The target is the bacterial endoribonuclease YbeY.

Target sequence: MIYDSRKRDGTFSIANTTKGGIPTLPFFDIKEAVLGKKYSLSLVFIGDKLSRKLNKQYRKKDVRTNILSFPIVKNEGEIFINTKKAREEARQNNTQYKIHLAHLFIHGLIHLKGYTHSSTMEREEAKVFKKFFKDNL

Starting binder sequence: MKASEIFRELIESIEDPDLRDFVRNYAERFARVARKEGVPEDERVKYALEVARIVREYPEDAKDKILLLFPEAFGKEPYY

All structures and outcomes here come from computed predictions, not from measurements of binding.

## Candidate 1

Mutating binder proline 71 to leucine is a large predicted gain for binding. Pro71, in helix 4, lies against the target's Tyr58, Phe70 and Phe80, with a backbone hydrogen bond to Tyr58. Leucine keeps all of this and also reaches target Leu54, so it probably fills this hydrophobic pocket more completely. In helix 2, binder Tyr26 gains hydrogen bonds to target Ser42 and Glu78. This becomes the best design so far.

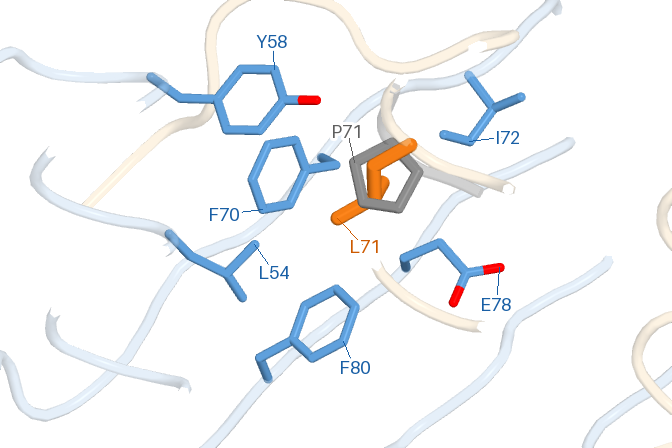
Proline 71 to leucine, with the old side chain in gray, the new one in orange, and target residues including Leu54, Tyr58, Phe70 and Phe80 in blue. Only one of the repeated predictions is pictured each time, with dashes for its possible hydrogen bonds; only those that persist from model to model count as bonds in the text.

## Candidate 2

Changing glutamate 77 to lysine leaves the modelled binder no more or less sticky toward the target. This residue in the C-terminal loop only grazes target Pro71, and lysine adds just a brush with target Tyr58, which may be why reversing the charge matters so little. The mutation is not kept.

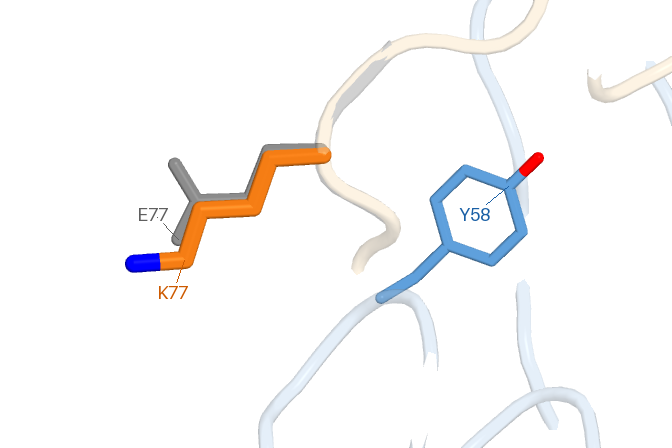
Glutamate 77 to lysine, near target Tyr58.

## Candidate 3

Relative to the best design so far, leucine 71 to asparagine with lysine 76 to arginine is predicted to bind worse. Arg76 preserves the lysine's hydrogen bond to the backbone of target Ile72. Asn71 stays against target Tyr58 and hydrogen-bonds to Glu78, but gives up Leu54, Phe70 and Phe80. A polar amide in that oily pocket is the likelier problem, though it is not tested alone. Both mutations are dropped.

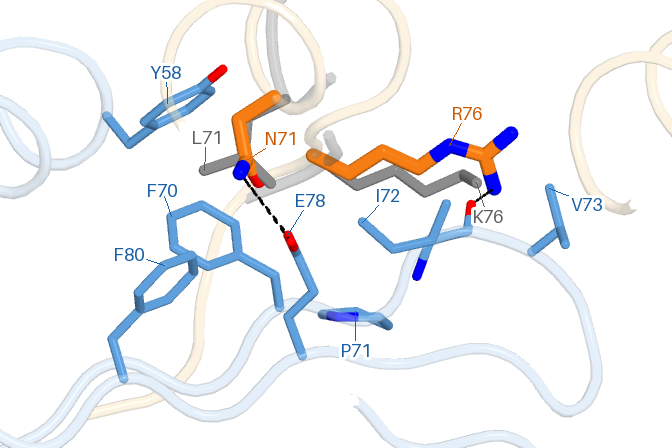
Leucine 71 to asparagine and lysine 76 to arginine, with target Tyr58, Phe70, Ile72, Glu78 and Phe80.

## Candidate 4

Once tyrosine 26 to leucine and phenylalanine 74 to valine are in the sequence, predicted affinity is much lower. Tyr26 rests on target Glu78 and hydrogen-bonds to it and to Ser42, whereas the shorter leucine has no hydroxyl and finds no lasting partner. Val74 still touches target Ile72, but binder Phe70 no longer does. Either lost aromatic ring could contribute, and neither mutation is kept.

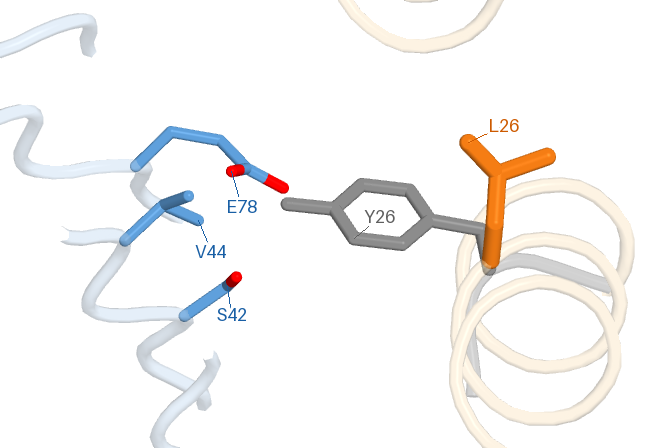
Tyrosine 26 to leucine, with target Ser42, Val44 and Glu78.

## Candidate 5

The variant with glutamate 37 to phenylalanine and leucine 67 to lysine appears, in the prediction, to bind far less strongly than the best design so far. Position 37 contacts target Val73 either way. Lys67 stays against target Val44 and Phe80 while adding a hydrogen bond to Ser42 and a salt bridge to Glu78, and binder Tyr26 loses its hold on those same residues. The lysine may be displacing the tyrosine and placing a charge beside a hydrophobic surface. The pair is dropped.

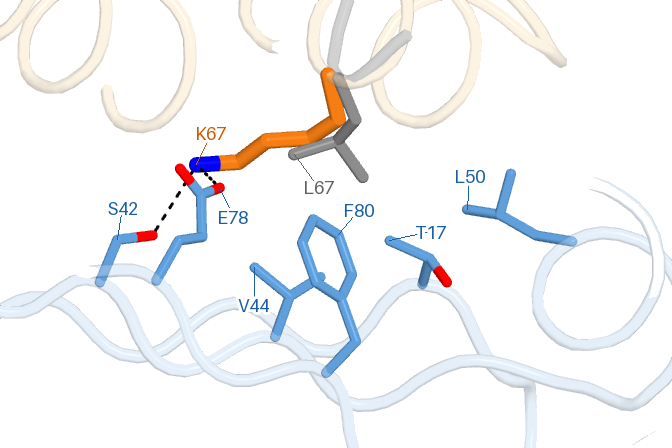
Leucine 67 to lysine, with target Ser42, Val44, Glu78 and Phe80.

## Candidate 6

Arginine 29 to histidine with tyrosine 80 to methionine makes no real difference to predicted binding. His29 replaces the arginine's salt bridges to target Glu76 and Glu78 with hydrogen bonds. At the C-terminus, Met80 still lies against target Arg59, trades side-chain contact with His117 for Thr65, and retains the backbone hydrogen bonds to His107, His111 and His117. These similar contacts may explain the tie, and the design stays as it is.

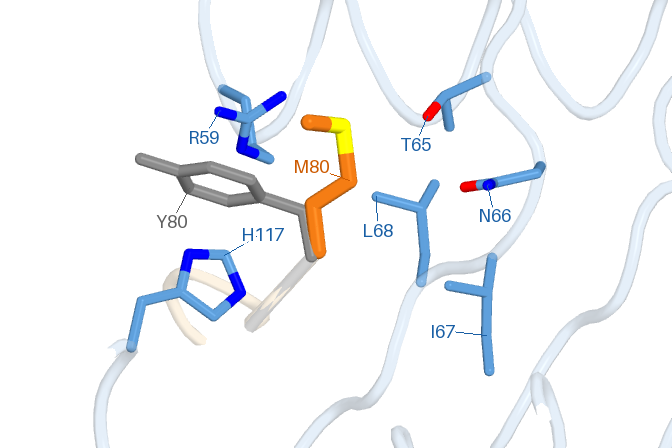
Tyrosine 80 to methionine, with target Arg59, Thr65 and His117.

## Candidate 7

With arginine 29 to glutamine and lysine 76 to proline, the binder is expected to stick about as well as the best design so far. Gln29 has only a hydrogen bond to target Glu78 in place of the salt bridges. Pro76 loses the bond to the backbone of target Ile72 but nestles against Phe70, Pro71 and Ile72. Either both positions are tolerant or the effects cancel. Neither mutation is kept.

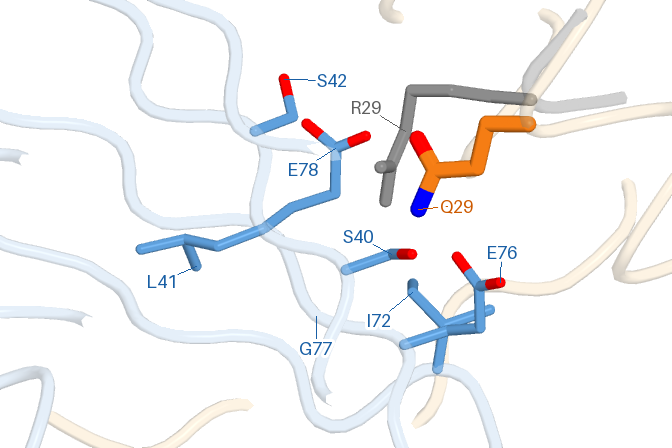
Arginine 29 to glutamine, with target Ser42, Glu76, Gly77 and Glu78.

## Candidate 8

Arginine 32 to glutamate together with proline 78 to serine is predicted to bind far worse. Arg32 hydrogen-bonds to target Thr11 and forms a salt bridge with Glu76. Glutamate bonds to Ser40 instead and sets a negative charge beside that acid. In the loop, Pro78 sits among target Tyr58, Arg59, Leu68 and Phe70, of which serine keeps only Phe70. Repulsion and lost packing are both plausible causes, and the pair is dropped.

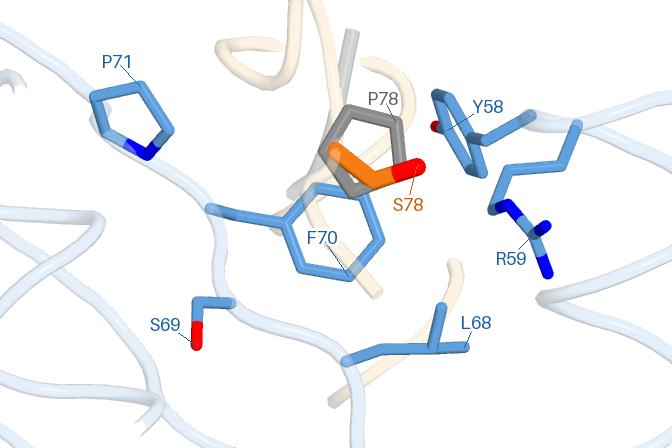
Proline 78 to serine, with target Tyr58, Arg59, Leu68 and Phe70.

## Candidate 9

After leucine 67 to valine and tyrosine 80 to histidine, computed affinity is higher. Val67 keeps target Phe80 and exchanges Val44 for Leu50, while binder Tyr26 settles onto Val44, perhaps using the freed space, and lets go of Ser42. His80 remains against target Arg59 and hydrogen-bonds to Thr65 and Asn66, though of the backbone bonds only that to His107 survives. The credit cannot be divided, and both mutations enter the best design so far.

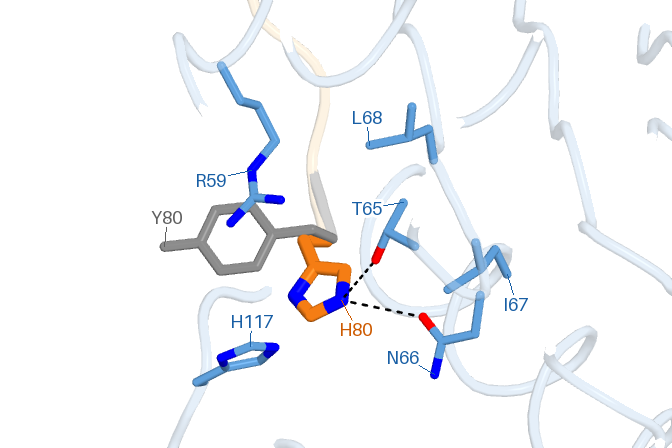
Tyrosine 80 to histidine, with target Arg59, Thr65, Asn66 and His117.

## Candidate 10

The variant carrying aspartate 61 to glutamate and valine 67 to leucine seems, as modelled, to bind less strongly. Loop position 61 has no stable target contact with either acid. Leu67 returns from target Leu50 to Val44, and binder Tyr26 leaves Val44 and regains Ser42. This suggests that valine is the better fit at 67, although an indirect effect of Glu61 is possible. Neither mutation is kept.

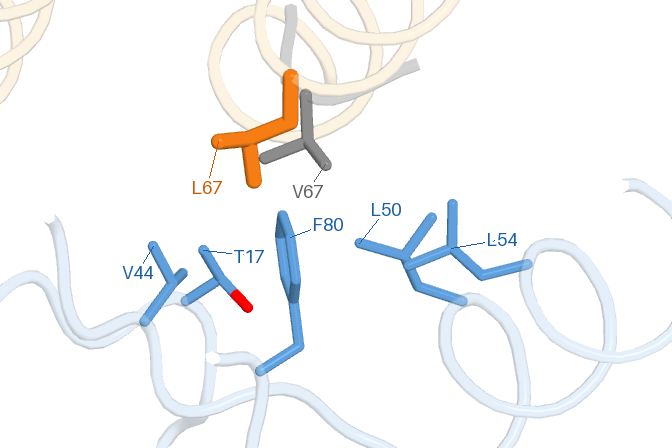
Valine 67 to leucine, with target Val44, Leu50 and Phe80.

## Candidate 11

Leucine 71 to glycine with lysine 76 to serine is a predicted loss for binding. Glycine keeps the backbone bond to target Tyr58 but has no side chain for the pocket, even if binder Val67 and Leu68 now reach target Leu54. Ser76 loses the bond to target Ile72, and binder Tyr26 comes away from target Val44 and Glu78. The emptied pocket probably contributes, and the pair is dropped.

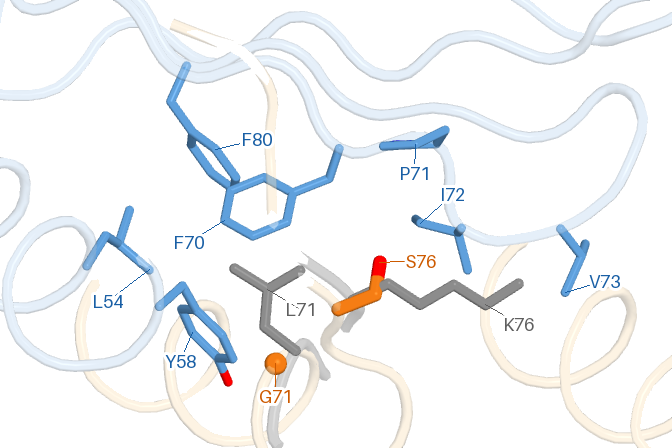
Leucine 71 to glycine and lysine 76 to serine, with target Leu54, Tyr58, Phe70, Ile72 and Phe80.

## Candidate 12

Arginine 32 to glutamine and lysine 76 to valine leave the binder's predicted grip about the same. Gln32 holds the hydrogen bond to target Thr11 without the salt bridge to Glu76. Val76 leans on target Pro71 instead of bonding to Ile72. The Arg32 salt bridge thus looks dispensable, possibly because binder Arg29 and Lys36 already offer that acid positive charges. The design is unchanged.

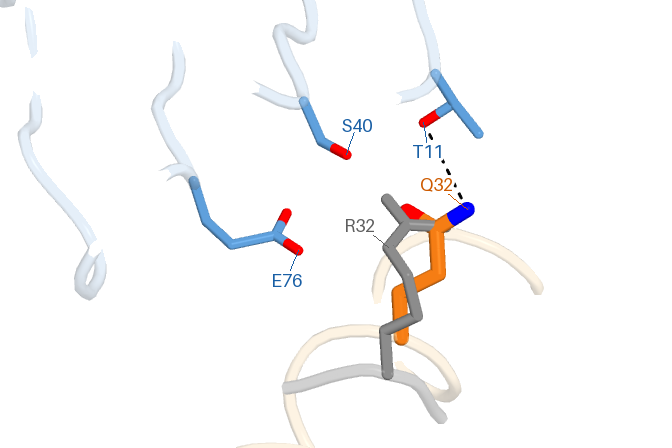
Arginine 32 to glutamine, with target Thr11, Ser40 and Glu76.

## Candidate 13

Compared with the best design so far, lysine 36 to leucine plus valine 67 to leucine is expected to bind far worse. Lys36, in helix 2, forms a salt bridge with target Glu76 and a hydrogen bond to the backbone of Lys74, while leucine merely skims target Val73. Leu67 again takes target Val44 from binder Tyr26. The drop exceeds that of candidate 10, which shares Leu67, hinting that the lysine's polar contacts matter. Both mutations are dropped.

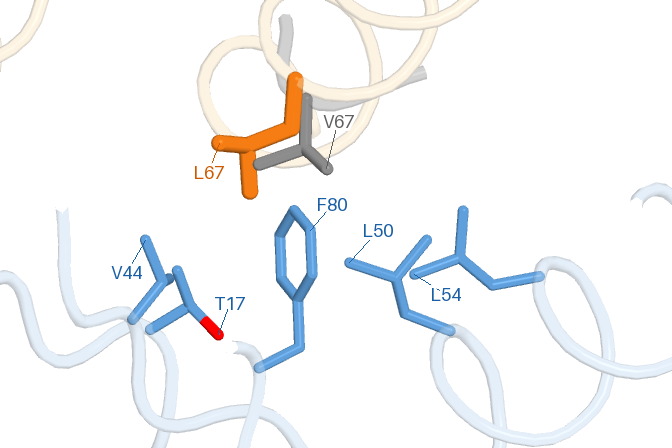
Valine 67 to leucine, with target Val44, Leu50 and Phe80.

## Candidate 14

With proline 78 to asparagine in the sequence, predicted affinity is lower. Asparagine hydrogen-bonds to the backbone of target Tyr58 and still touches Phe70, but loses the proline's close fit against Tyr58, Arg59 and Leu68. Binder Lys76 also releases target Ile72. The new bond apparently does not repay the lost packing, so Pro78 stays.

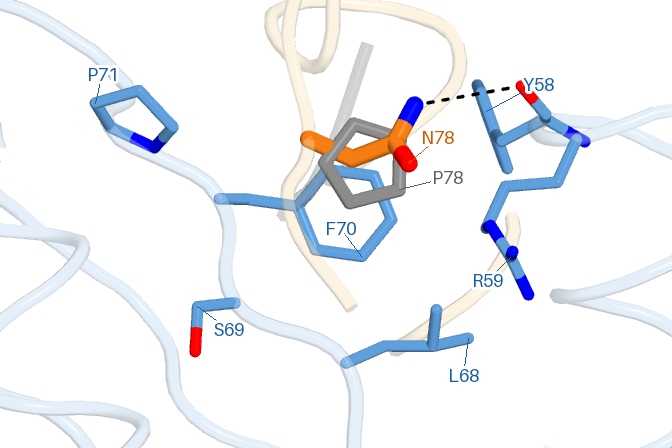
Proline 78 to asparagine, with target Tyr58, Arg59, Leu68 and Phe70.

## Candidate 15

The proline 78 to tyrosine variant is modelled as binding less strongly than the best design so far. Tyrosine contacts target Tyr58, Arg59 and Phe70 and bonds to the Tyr58 backbone, yet misses Leu68. Binder Glu72 and Lys76 lose their hydrogen bonds to target Tyr58 and Ile72, respectively. The ring may be too bulky to seat properly, and it is not kept.

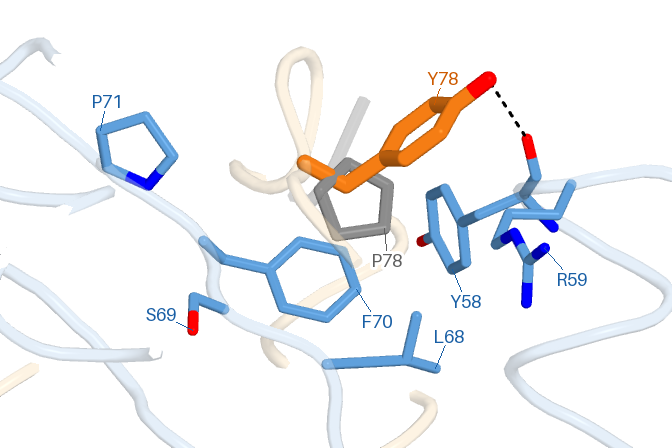
Proline 78 to tyrosine, with target Tyr58, Arg59, Leu68 and Phe70.

## Candidate 16

Proline 78 to valine is essentially neutral for predicted binding. Valine reproduces the proline's contacts with target Tyr58, Arg59, Leu68 and Phe70. The bond from binder Lys76 to target Ile72 disappears here too, so its loss is unlikely to explain the other results at 78. A compact, nonpolar side chain that reaches target Leu68 seems to be what counts. Pro78 is retained.

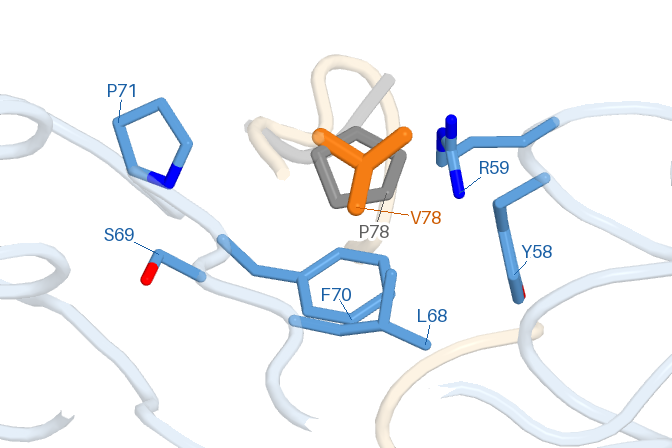
Proline 78 to valine, with target Tyr58, Arg59, Leu68 and Phe70.

## Candidate 17

Phenylalanine 70 to methionine with glutamate 72 to serine makes the modelled binder less sticky. Binder Phe70, in helix 4, presses against target Ile72 and Glu78, whereas methionine only brushes Glu78. Ser72 keeps the hydrogen bond to target Tyr58, which comes from the binder's backbone. The contacts point to the missing ring, though the serine may play a part. Neither mutation is kept.

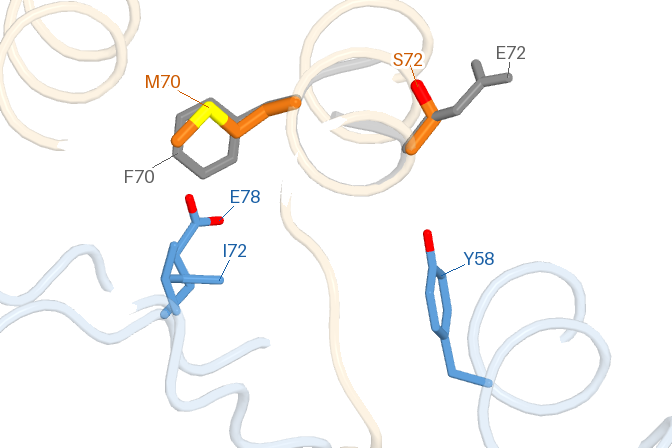
Phenylalanine 70 to methionine and glutamate 72 to serine, with target Tyr58, Ile72 and Glu78.

## Candidate 18

Relative to the best design so far, asparagine 25 to serine is predicted to bind about the same. Asn25, in helix 2, rests against target Ser13, and serine hydrogen-bonds to it instead. Either small polar side chain seems to suit this polar spot. Asn25 stays.

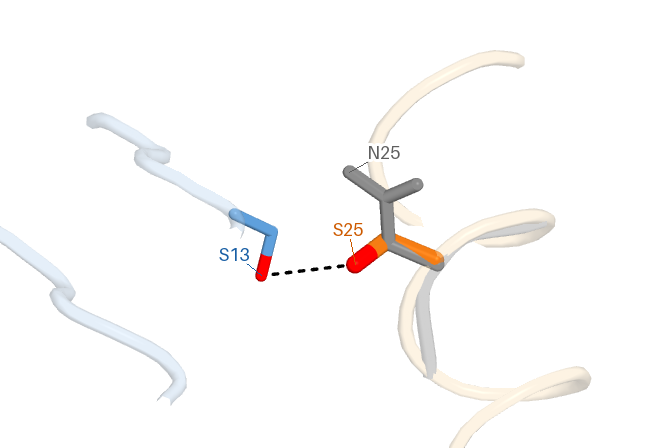
Asparagine 25 to serine, beside target Ser13.

## Candidate 19

Once phenylalanine 70 to valine is made, computed affinity is much lower. Valine loses target Ile72 and hardly reaches Glu78, and binder Tyr26 loses its contacts with target Val44 and Glu78. As a lone mutation, this suggests that the phenyl ring both covers the target and helps hold the tyrosine in place. It is dropped.

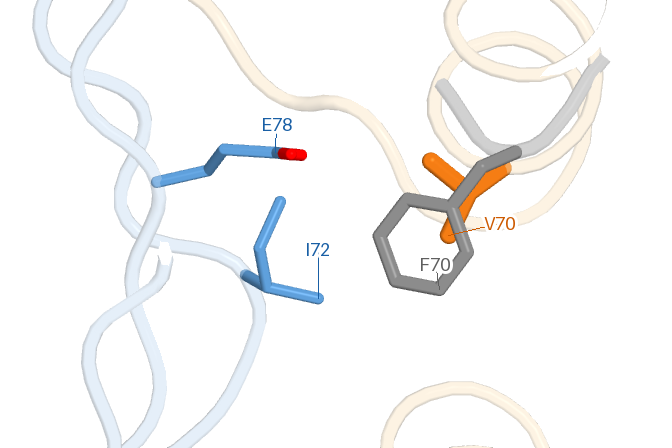
Phenylalanine 70 to valine, with target Ile72 and Glu78.

## The final design and what YbeY wants

The best design overall is candidate 9, which carries proline 71 to leucine, leucine 67 to valine and tyrosine 80 to histidine. It is predicted to bind far better than the starting design, with a confidently modelled interface.

Final binder sequence: MKASEIFRELIESIEDPDLRDFVRNYAERFARVARKEGVPEDERVKYALEVARIVREYPEDAKDKIVLLFLEAFGKEPYH

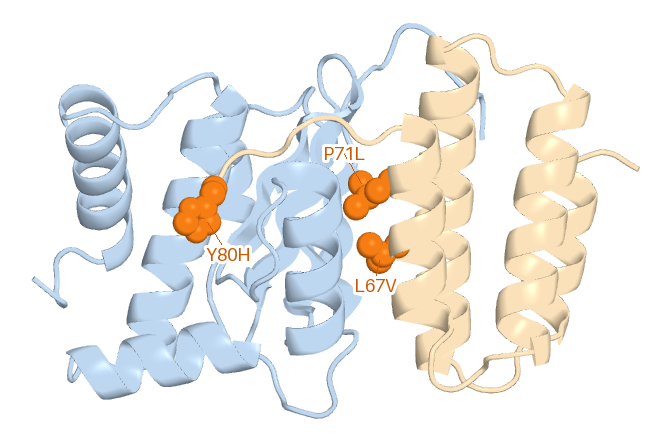
The final complex, with the target in pale blue, the binder in pale orange and the side chains that differ from the start as orange spheres.

The predictions favor a hydrophobic center on helix 4. Single mutations support leucine at binder position 71, in the pocket of target Leu54, Tyr58, Phe70 and Phe80, and phenylalanine at 70, over target Ile72 and Glu78. In the loop, position 78 does best with a compact nonpolar residue, proline or valine.

On weaker evidence from paired mutations, they favor valine at 67, leaving room for binder Tyr26 against target Val44 and Glu78, and lysine at 36, facing target Glu76. Histidine at 80 arrives with the valine and offers hydrogen bonds to target Thr65 and Asn66. Binder positions 25, 29, 76 and 77 appear more forgiving, and 32 accepts glutamine.

The predictions argue against smaller or more flexible side chains at 70 and polar or bulky ones at 78. Less conclusively, they disfavor asparagine or glycine at 71, lysine at 67, and an acid at 32 beside target Glu76. At these hydrophobic sites, new hydrogen bonds do not appear to make up for lost nonpolar contact.